Target: YcxB-like protein domain-containing protein from *Streptomonospora*
Target sequence: MAWSAQEDGRQYEDAYRLQEIVGRRWLVMWGPASRRFWGFHRGPVLMAPLAAPTAPQLRDAITEAERWLPPSPH
Starting nanobody sequence: QVQLQESGGGLVQAGGSLRLSCAASGHTFSISTMGWFRQAPGKEREFVGAIIVSGGQTSYADSVKDRFTISRDNAKNTVYLEMNNLKPEDTAVYYCAAFRPYSASSPGSAPRTYWGQGTQVTVSS

The predicted pose of the binder on its target:
């Protein structure tokens, strides 16, 4: 499937907004080759990377995955 | 669909040990993480620990770190919780859980945690 800067512009904006919502515990990015939003947990080694076709679906995956994470240590 | 069957709960004296088991069946190939939660009366269910299926990495809540160990038998889709040096504060219903992340190949399948029925662990002082 072909992509364009205008189409991917929305995806990059969506990733940026989701990044602000989920905070520093996750790295959120749009993968233009995979056509997926990606979430990488920055904490313990517990979490495999998450991927979803839309930012709302990735947010849902992150929300559910956070039930599995220990409270943030200091 | 994933079914989780826990076993091994019971009554134990403080300082004692128990081993819980959780057998997973059904569509287990999409499960990325398995683990344990617990819920004491009047409290919210809390995370105990988990294991990543593909790599075997484990993580634990601070309250059980160094006393509890999670392991997995790859051949049997079974996860274990070894609980040592048990304290009365560990008294709870323990739930096995399995996490399925979002998959585009299953569009009707939102990210989901599957739960077992729970098994009671009671630690007497």
């Amino acid at each position: 499937m072909a992509w364009s800067a205008q189409e991917d512009g929305r995806q990059y904006e969506d990733a940026y907004r989701l990044q602000e919502i989920v905070g520093r515990r996750w790295l959120v990015m749009w993968g233009p080759a995979s056509r997926r939003f990606w979430g990488f947990h920055r904490g313990p080694v517990l979490m495999a990377p998450l991927a979803a076709p839309t930012a709302p679906q990735l947010r849902d995956a992150i929300t559910e995955a956070e039930r599995w994470l220990p409270p943030s240590p200091h | 669909q994933v079914q989780l069957q826990e076993s091994g709960g019971g009554l134990v004296q403080a300082g004692g040990s128990l081993r819980l088991s959780c057998a997973a069946s059904g569509h287990t190939f999409s499960i990325s993480t398995m683990g344990w939660f617990r819920q004491a009366p009047g409290k919210e269910r809390e995370f105990v620990g988990a294991i990543i299926v593909s790599g075997g990495q484990t993580s634990y809540a601070d309250s059980v770190k160094d006393r509890f160990t999670i392991s997995r038998d790859n051949a049997k889709n079974t996860v274990y919780l070894e609980m040592n040096n048990l304290k009365p504060e560990d008294t709870a219903v323990y739930y096995c859980a399995a996490f399925r992340p979002y998959s585009a190949s299953s569009p009707g399948s939102a990210p989901r945690t599957y739960w077992g029925q729970g098994t009671q662990v009671t630690v007497s002082s």

Every structure and every effect described here was computed, the effects by comparing the interface scores that a structure prediction model gave to each design; nothing was measured.

## Design 1: T33I and F99V

Relative to the starting nanobody, the first running best, T33I and F99V together were predicted to weaken the association with the target. In CDR1, the binder's Thr33 had packed against the target's Trp68. In CDR3, its Phe99 had covered Leu50, Glu64, Ala65 and Trp68 of the target. Neither replacement was placed with confidence. Val is branched right beside the backbone and may have filled the space of Phe99 poorly. The starting nanobody remained the running best.

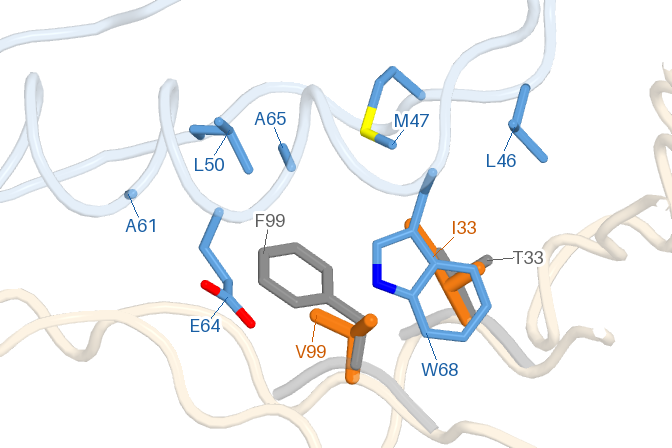
Close-up of T33I and F99V, with the old side chains in gray, the new ones in orange and target residues including Leu50, Glu64 and Trp68 in blue. The close-ups each come from a single predicted structure, whose polar contacts are dashed; the text follows the consensus of the predictions, so the two can differ.

## Design 2: A97I and F99D

Here A97I and F99D were examined. Binding to the target was predicted to be diminished by the pair. The binder's Ala97, in CDR3, had rested on the target's Trp68, beside the broader contact made by Phe99. The model could not settle either new side chain. Asp99 would have put a negative charge near the target's Glu64 and among nonpolar neighbors, a likely source of the loss. Neither mutation was kept.

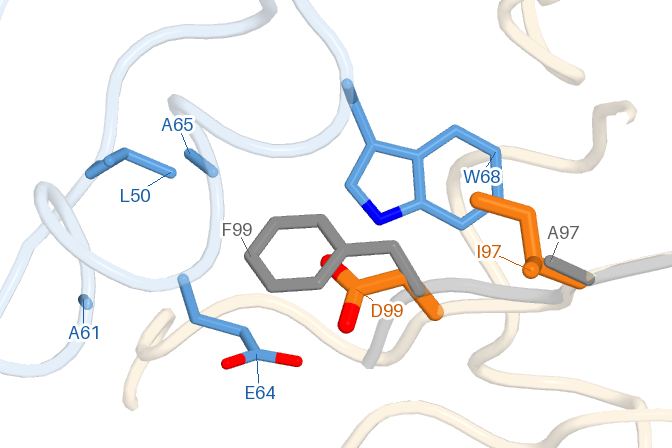
Close-up of A97I and F99D, with the target's Leu50, Ala61, Glu64, Ala65 and Trp68.

## Design 3: A98R and Y102R

The A98R and Y102R variant was built from the running best. Toward the target, it was predicted to be the weaker binder. In CDR3, the binder's Ala98 had only brushed the target's Trp68, while Tyr102 had packed against Ala52 and Pro53. Neither Arg received a reliable position. Two added positive charges probably suited these largely nonpolar surroundings poorly. The starting nanobody was retained.

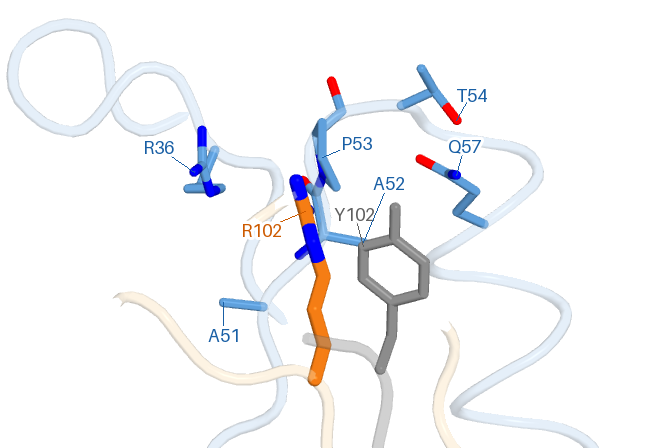
Close-up of Y102R, with target residues including Arg36, Ala52 and Pro53.

## Design 4: P101I and P111A

Relative to the running best, P101I and P111A were predicted to strengthen the association with the target by a large margin. In CDR3, the binder's Pro101 had scarcely met the target's Leu50, whereas Ile101 packed against both Ala48 and Leu50. Pro111 had packed on the target's Ala61; Ala111 made only light contact with Leu50 and Ala61. The side chain of the binder's Gln57, in CDR2, also gained a hydrogen bond to the backbone of the target's Leu46. Ile101 probably helped by offering more nonpolar surface, though the two mutations were not separated. Both were carried forward in the new running best.

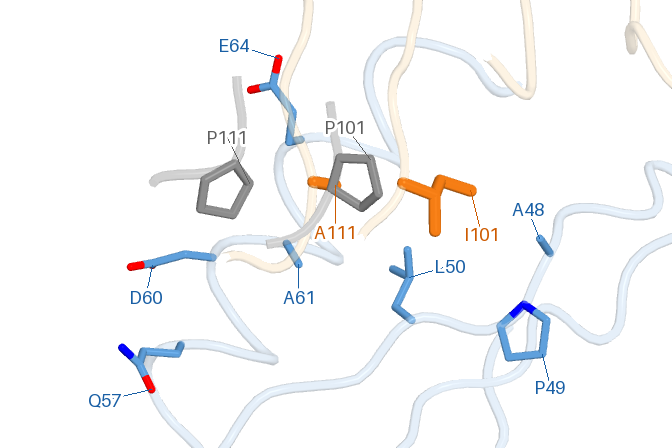
Close-up of P101I and P111A, with target residues including Ala48, Leu50 and Ala61.

## Design 5: Y102V and A110V

Here Y102V and A110V were examined. Binding to the target was predicted to be essentially unaffected by them. In the new running best, the binder's Tyr102 no longer had a lasting contact with the target, and Val102 had none either. Ala110, also in CDR3, had lightly touched the target's Ala51, Ala52 and Ala61; Val110 packed on the last two. That small nonpolar gain was apparently not worth much. The running best stood unchanged.

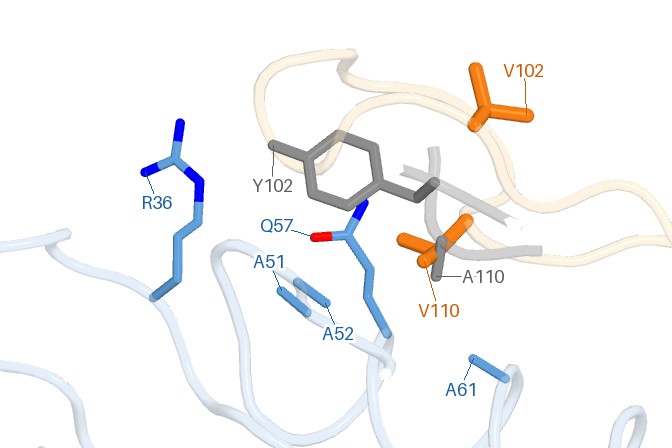
Close-up of Y102V and A110V, with target residues including Ala51, Ala52 and Ala61.

## Design 6: I52G and A97V

The I52G and A97V variant was built from the running best. Toward the target, it was predicted to be a far weaker binder. The binder's Ile52, in CDR2, had packed against the target's Val45, and its Ala97 against Trp68. Both new residues were left without a dependable placement. Gly has no side chain with which to replace the nonpolar contact of Ile52, which may account for part of the loss. Neither mutation was carried forward.

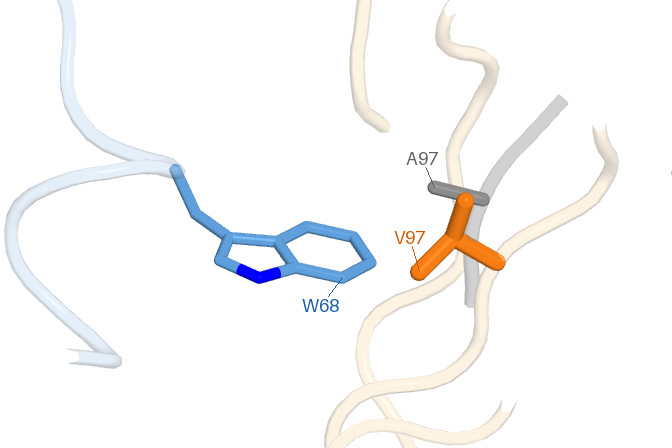
Close-up of A97V, with the target's Trp68.

## Design 7: F99W and Y102W

Relative to the running best, F99W and Y102W were predicted to weaken the association with the target severely. The binder's Phe99 had packed on the target's Met47, Glu64, Ala65 and Trp68, while Tyr102 had made no steady contact. The model was unsure where either Trp belonged. Trp is larger than Phe and may have been too bulky at position 99, but the pair does not show which mutation did the harm. The running best was kept.

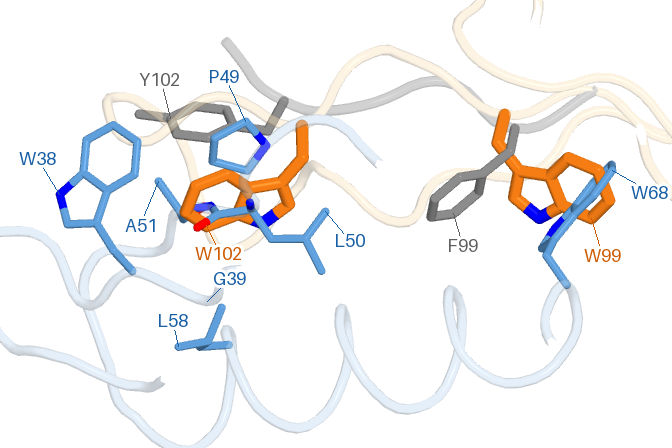
Close-up of F99W and Y102W, with target residues including Leu50, Ala51 and Trp68.

## Design 8: Q57M and I101Y

Here Q57M and I101Y were examined. Binding to the target was predicted to be greatly diminished by them. The side chain of the binder's Gln57 had formed hydrogen bonds to the backbone of the target's Pro44 and Leu46. Met57 packed on Leu46 instead. At position 101, Tyr held on to the target's Leu50 but lost Ala48. Since Met cannot form the hydrogen bonds that Gln had made, their loss probably contributed. Gln57 and Ile101 were retained.

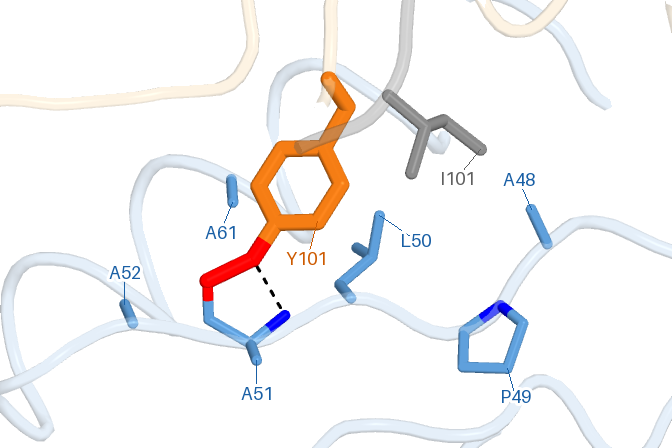
Close-up of I101Y, with target residues including Ala48, Leu50 and Ala61.

## Design 9: G35L and A110I

The G35L and A110I variant was built from the running best. Toward the target, it was predicted to be neither stronger nor weaker to any clear degree. The binder's Gly35, in CDR1, had grazed the target's Trp68, and Leu35 packed on it. Ile110 packed on the target's Ala52, Gln57 and Ala61. The whole pose shifted, however. The binder's Phe47 and Ile52 gained contacts along the target's Val45, Met47 and Ala48, while Thr33 and Phe47 lost Trp68 and Phe37 lost Arg67. The added nonpolar contacts may simply have offset those given up. Neither mutation was adopted.

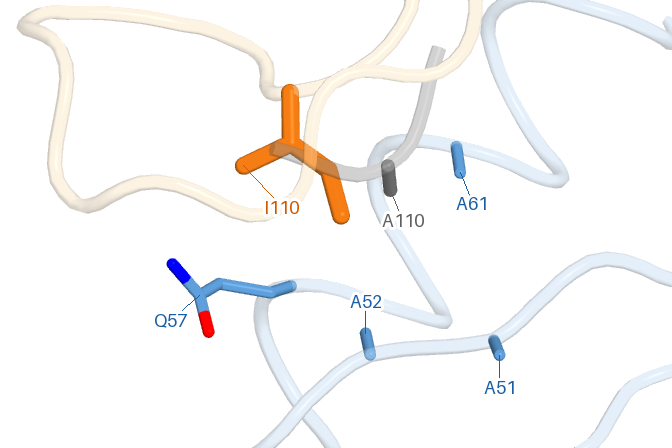
Close-up of A110I, with the target's Ala51, Ala52, Gln57 and Ala61.

## Design 10: A97I and Y102L

Relative to the running best, A97I and Y102L were predicted to weaken the association with the target severely. The binder's Ala97 had packed on the target's Trp68; Tyr102 had no lasting contact to lose. No trustworthy position emerged for Ile97 or Leu102. The bulk of Ile where the small Ala had met Trp68 is a plausible cause, although Leu102 cannot be excluded. The running best was unchanged.

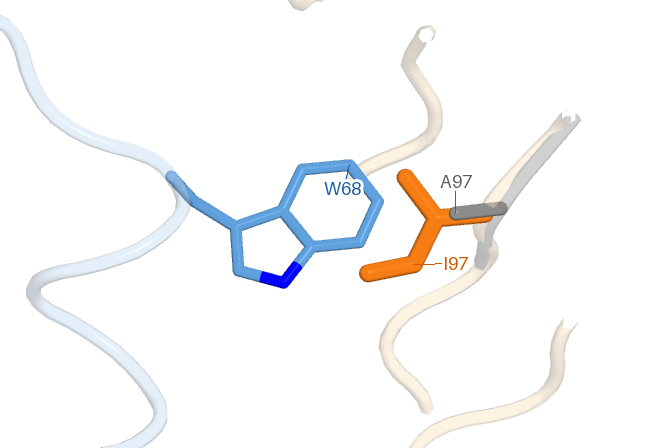
Close-up of A97I, with the target's Trp68.

## Design 11: F99I and Y102W

Here F99I and Y102W were examined. Binding to the target was predicted to be greatly diminished by the pair. The binder's Phe99 had again been the residue with contacts at stake, on the target's Met47, Glu64, Ala65 and Trp68. Neither Ile99 nor Trp102 was modelled with confidence. Ile, like Val, is branched beside the backbone and may have been a poor fit at position 99. Both mutations were dropped.

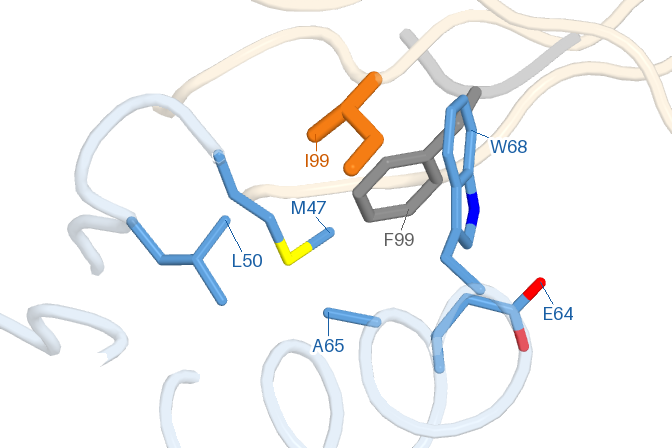
Close-up of F99I, with target residues including Met47, Glu64 and Trp68.

## Design 12: T33S and F99L

The T33S and F99L variant was built from the running best. Toward the target, it was predicted to be the stronger binder. The binder's Ser33 still packed on the target's Trp68, as Thr33 had. Leu99 also packed on Trp68 but gave up Met47, Glu64 and Ala65, while the binder's Ala111 gained packing on Glu64. Leu remains nonpolar while being smaller than Phe, which may have eased the fit, but the contacts alone do not explain the gain. Both mutations entered the new running best.

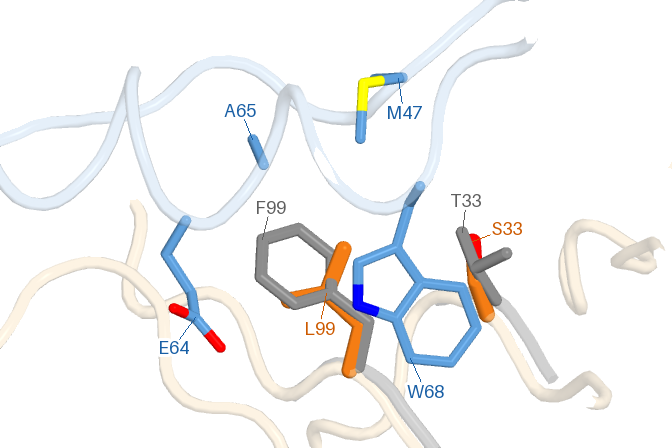
Close-up of T33S and F99L, with the target's Met47, Glu64, Ala65 and Trp68.

## Design 13: A98N and S105K

Relative to the running best, A98N and S105K were predicted to weaken the association with the target severely. Both sites lie in CDR3 and had made only slight contacts, the binder's Ala98 with the target's Trp68 and its Ser105 with Arg36. The new side chains could not be positioned reliably. Lys105 would have brought a positive charge toward the positively charged Arg36, so repulsion is a likely contributor. Ala98 and Ser105 were kept.

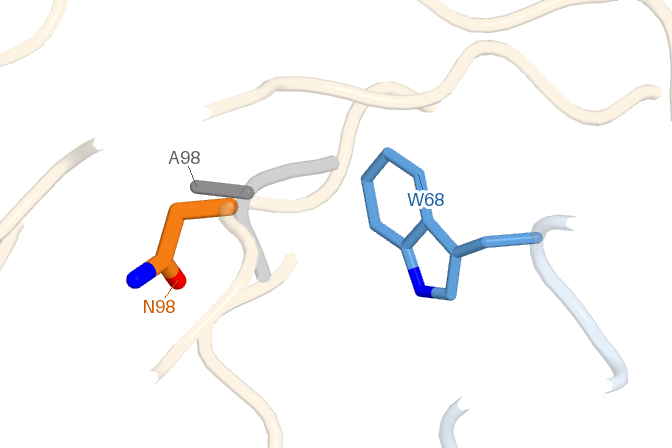
Close-up of A98N, with the target's Trp68.

## Design 14: I52R, I101T, Y102M and A110G

Here I52R, I101T, Y102M and A110G were examined together. Binding to the target was predicted to be enhanced by them. The binder's Arg52 kept the packing of Ile52 on the target's Leu46 but not that on Val45, which the binder's Ser59 now covered. Thr101 preserved the contacts with Ala48 and Leu50. Met102 packed on the target's Arg36, where Tyr102 had only grazed Ala51, and Gly110 touched slightly less than Ala110 had. Gln57 exchanged its hydrogen bonds to the target's backbone for packing on Leu46. The new contact of Met102 may have helped, but no single mutation can be credited. All four were carried forward.

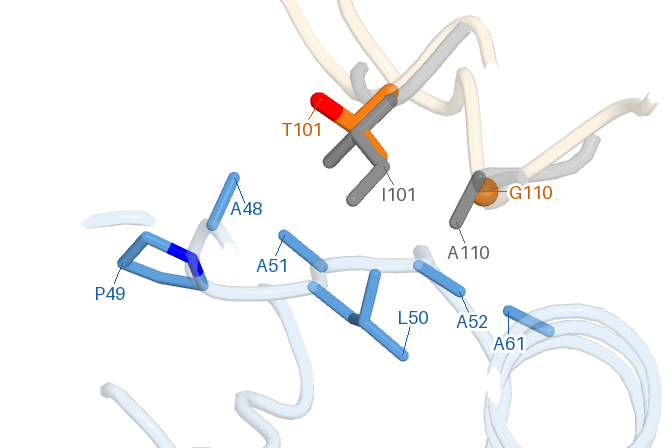
Close-up of I101T and A110G, with target residues including Ala48, Leu50 and Ala61.

## Design 15: T101I and S109G

The T101I and S109G variant was built from the running best. Toward the target, it was predicted to be about as strong a binder as before. At position 101 of the binder, Ile packed on the target's Ala48 and Leu50 just as Thr had. Gly109 brushed Ala51, which Ser109 had not steadily reached, and Gln57 regained a hydrogen bond to the backbone of Leu46. Thr and Ile are similar in shape, which probably explains their interchange. The running best was retained.

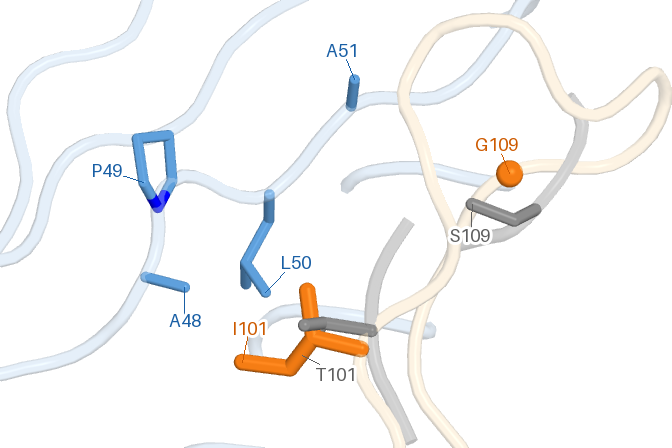
Close-up of T101I and S109G, with the target's Ala48, Pro49, Leu50 and Ala51.

## Design 16: P107R and S109T

Relative to the running best, P107R and S109T were not predicted to alter the association with the target appreciably. The binder's Pro107, in CDR3, had skimmed the target's Arg36; Arg107 found no steady partner, perhaps because the two positive charges repel. Thr109 lightly met Ala51, and the hydrogen bond from Gln57 to the backbone of Leu46 returned. These changes were peripheral, and neither mutation was kept.

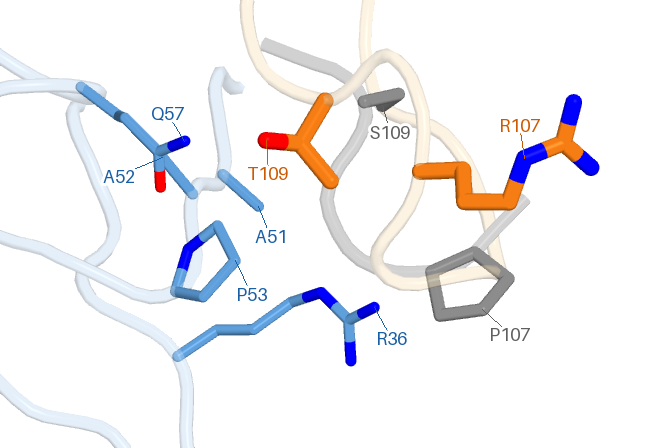
Close-up of P107R and S109T, with target residues including Arg36, Ala51 and Pro53.

## Design 17: S33G and R52Q

Here S33G and R52Q were examined. Binding to the target was predicted to be diminished by them. The binder's Ser33 had packed on the target's Trp68, which Gly33 merely grazed. Arg52 had packed on Leu46, whereas Gln52 touched Leu46, Met47 and Ala48 only lightly. Gln57 again hydrogen-bonded to the backbone of Leu46, without making up the difference. The missing side chain of Gly33 probably contributed. Ser33 and Arg52 stayed.

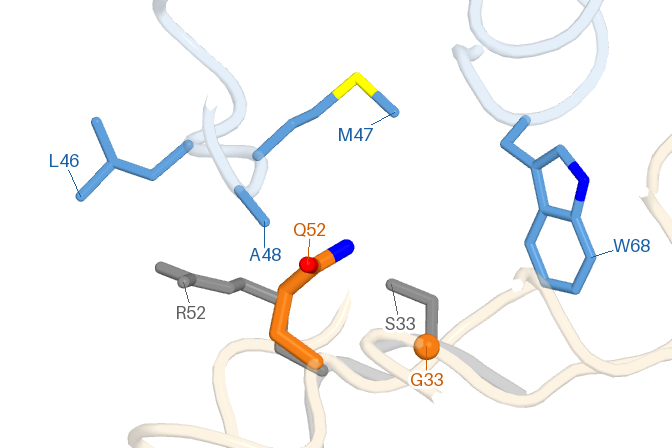
Close-up of S33G and R52Q, with the target's Leu46, Met47, Ala48 and Trp68.

## Design 18: R52I and S109G

The R52I and S109G variant was built from the running best. Toward the target, it was predicted to be neither stronger nor weaker in any meaningful way. The binder's Ile52 packed on the target's Leu46, as Arg52 had, and Gly109 lightly touched Ala51, Ala52 and Pro53. Arg has a long, partly nonpolar side chain, which may be why Ile could stand in for it. The running best did not change.

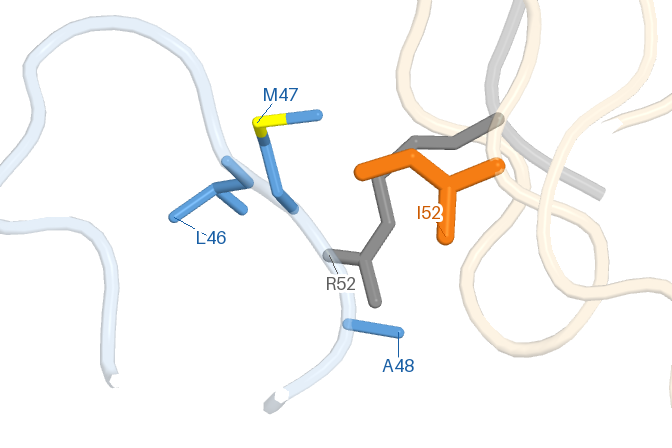
Close-up of R52I, with the target's Leu46, Met47 and Ala48.

## Design 19: R52I, L99F, M102Y and A111G

Relative to the running best, R52I, L99F, M102Y and A111G were together predicted to weaken the association with the target severely. The residues replaced had packed on the target's Leu46 (Arg52), Trp68 (Leu99), Arg36 (Met102), and Ala61 and Glu64 (Ala111). None of the four new residues was placed with confidence. R52I had carried no clear penalty alongside S109G, so the loss more likely lay in the other three mutations or in the combination. Gly111, lacking a side chain, is one candidate. None was adopted.

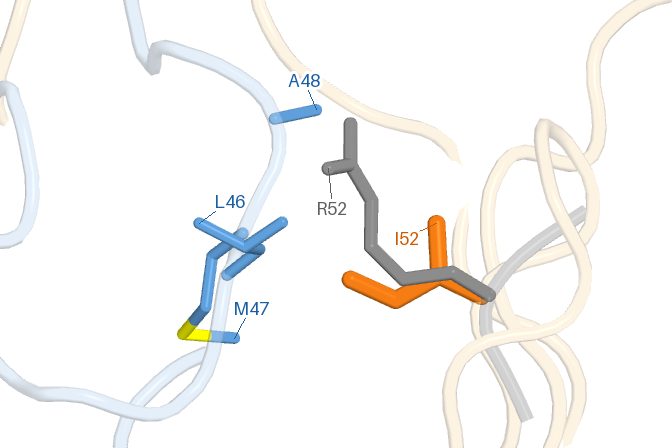
Close-up of R52I, with the target's Leu46, Met47 and Ala48.

## The best design

Design 14 remained the best overall, and was predicted to bind far more strongly than the starting nanobody. It carried T33S, I52R, F99L, P101T, Y102M, A110G and P111A.

Final nanobody sequence: QVQLQESGGGLVQAGGSLRLSCAASGHTFSISSMGWFRQAPGKEREFVGAIRVSGGQTSYADSVKDRFTISRDNAKNTVYLEMNNLKPEDTAVYYCAALRTMSASSPGSGARTYWGQGTQVTVSS

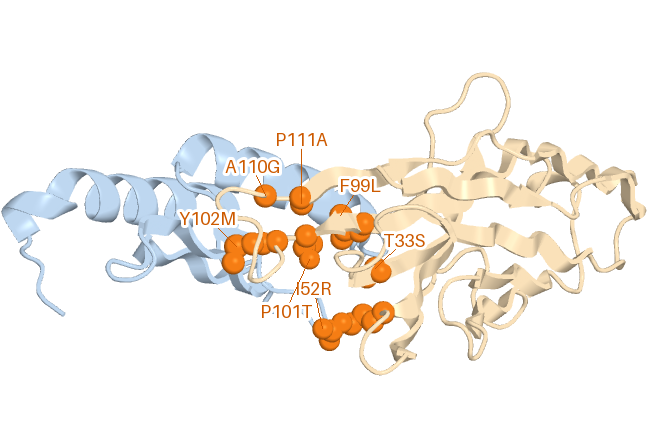
The whole final complex, with the target in pale blue, the binder in pale orange and the side chains that differ from the start shown as orange spheres.

## What this target wants from a binder

The predictions favored a compact, mostly nonpolar surface around the target's Trp68. In the final model the binder's Ser33, Phe37, Phe47, Ala50, Ala97, Leu99 and Thr113 all met that residue. Position 97 called for a small side chain: Ala was kept, and every design with Val or Ile there fared worse, though always alongside another mutation. Position 33 appeared to suit a small residue with a hydroxyl group, Ser or Thr, better than Ile or Gly. At position 99, Leu belonged to an improved design, while Val, Ile, Asp and Trp appeared only in weaker ones. Phe served the early designs but did not return successfully in design 19.

A second patch lay along the target's Leu46, Ala48 and Leu50. Position 101 favored a mid-sized branched side chain, Ile or Thr, over Tyr. Position 52 accepted Ile or Arg, both able to pack on Leu46, while Gly and Gln occurred in weaker designs. Gln57 was worth keeping, since it could either pack on Leu46 or hydrogen-bond to its backbone.

At the edges, Met102 was favored only as part of a group, and Ala111 appeared preferable to Gly. Positions 109 and 110 tolerated small changes. The predictions advised against bulk at position 97, a negative charge near Glu64 and added positive charge near Arg36, although Arg107 at the margin did no clear harm. Because every design combined mutations, these preferences remain inferences about positions, not isolated effects.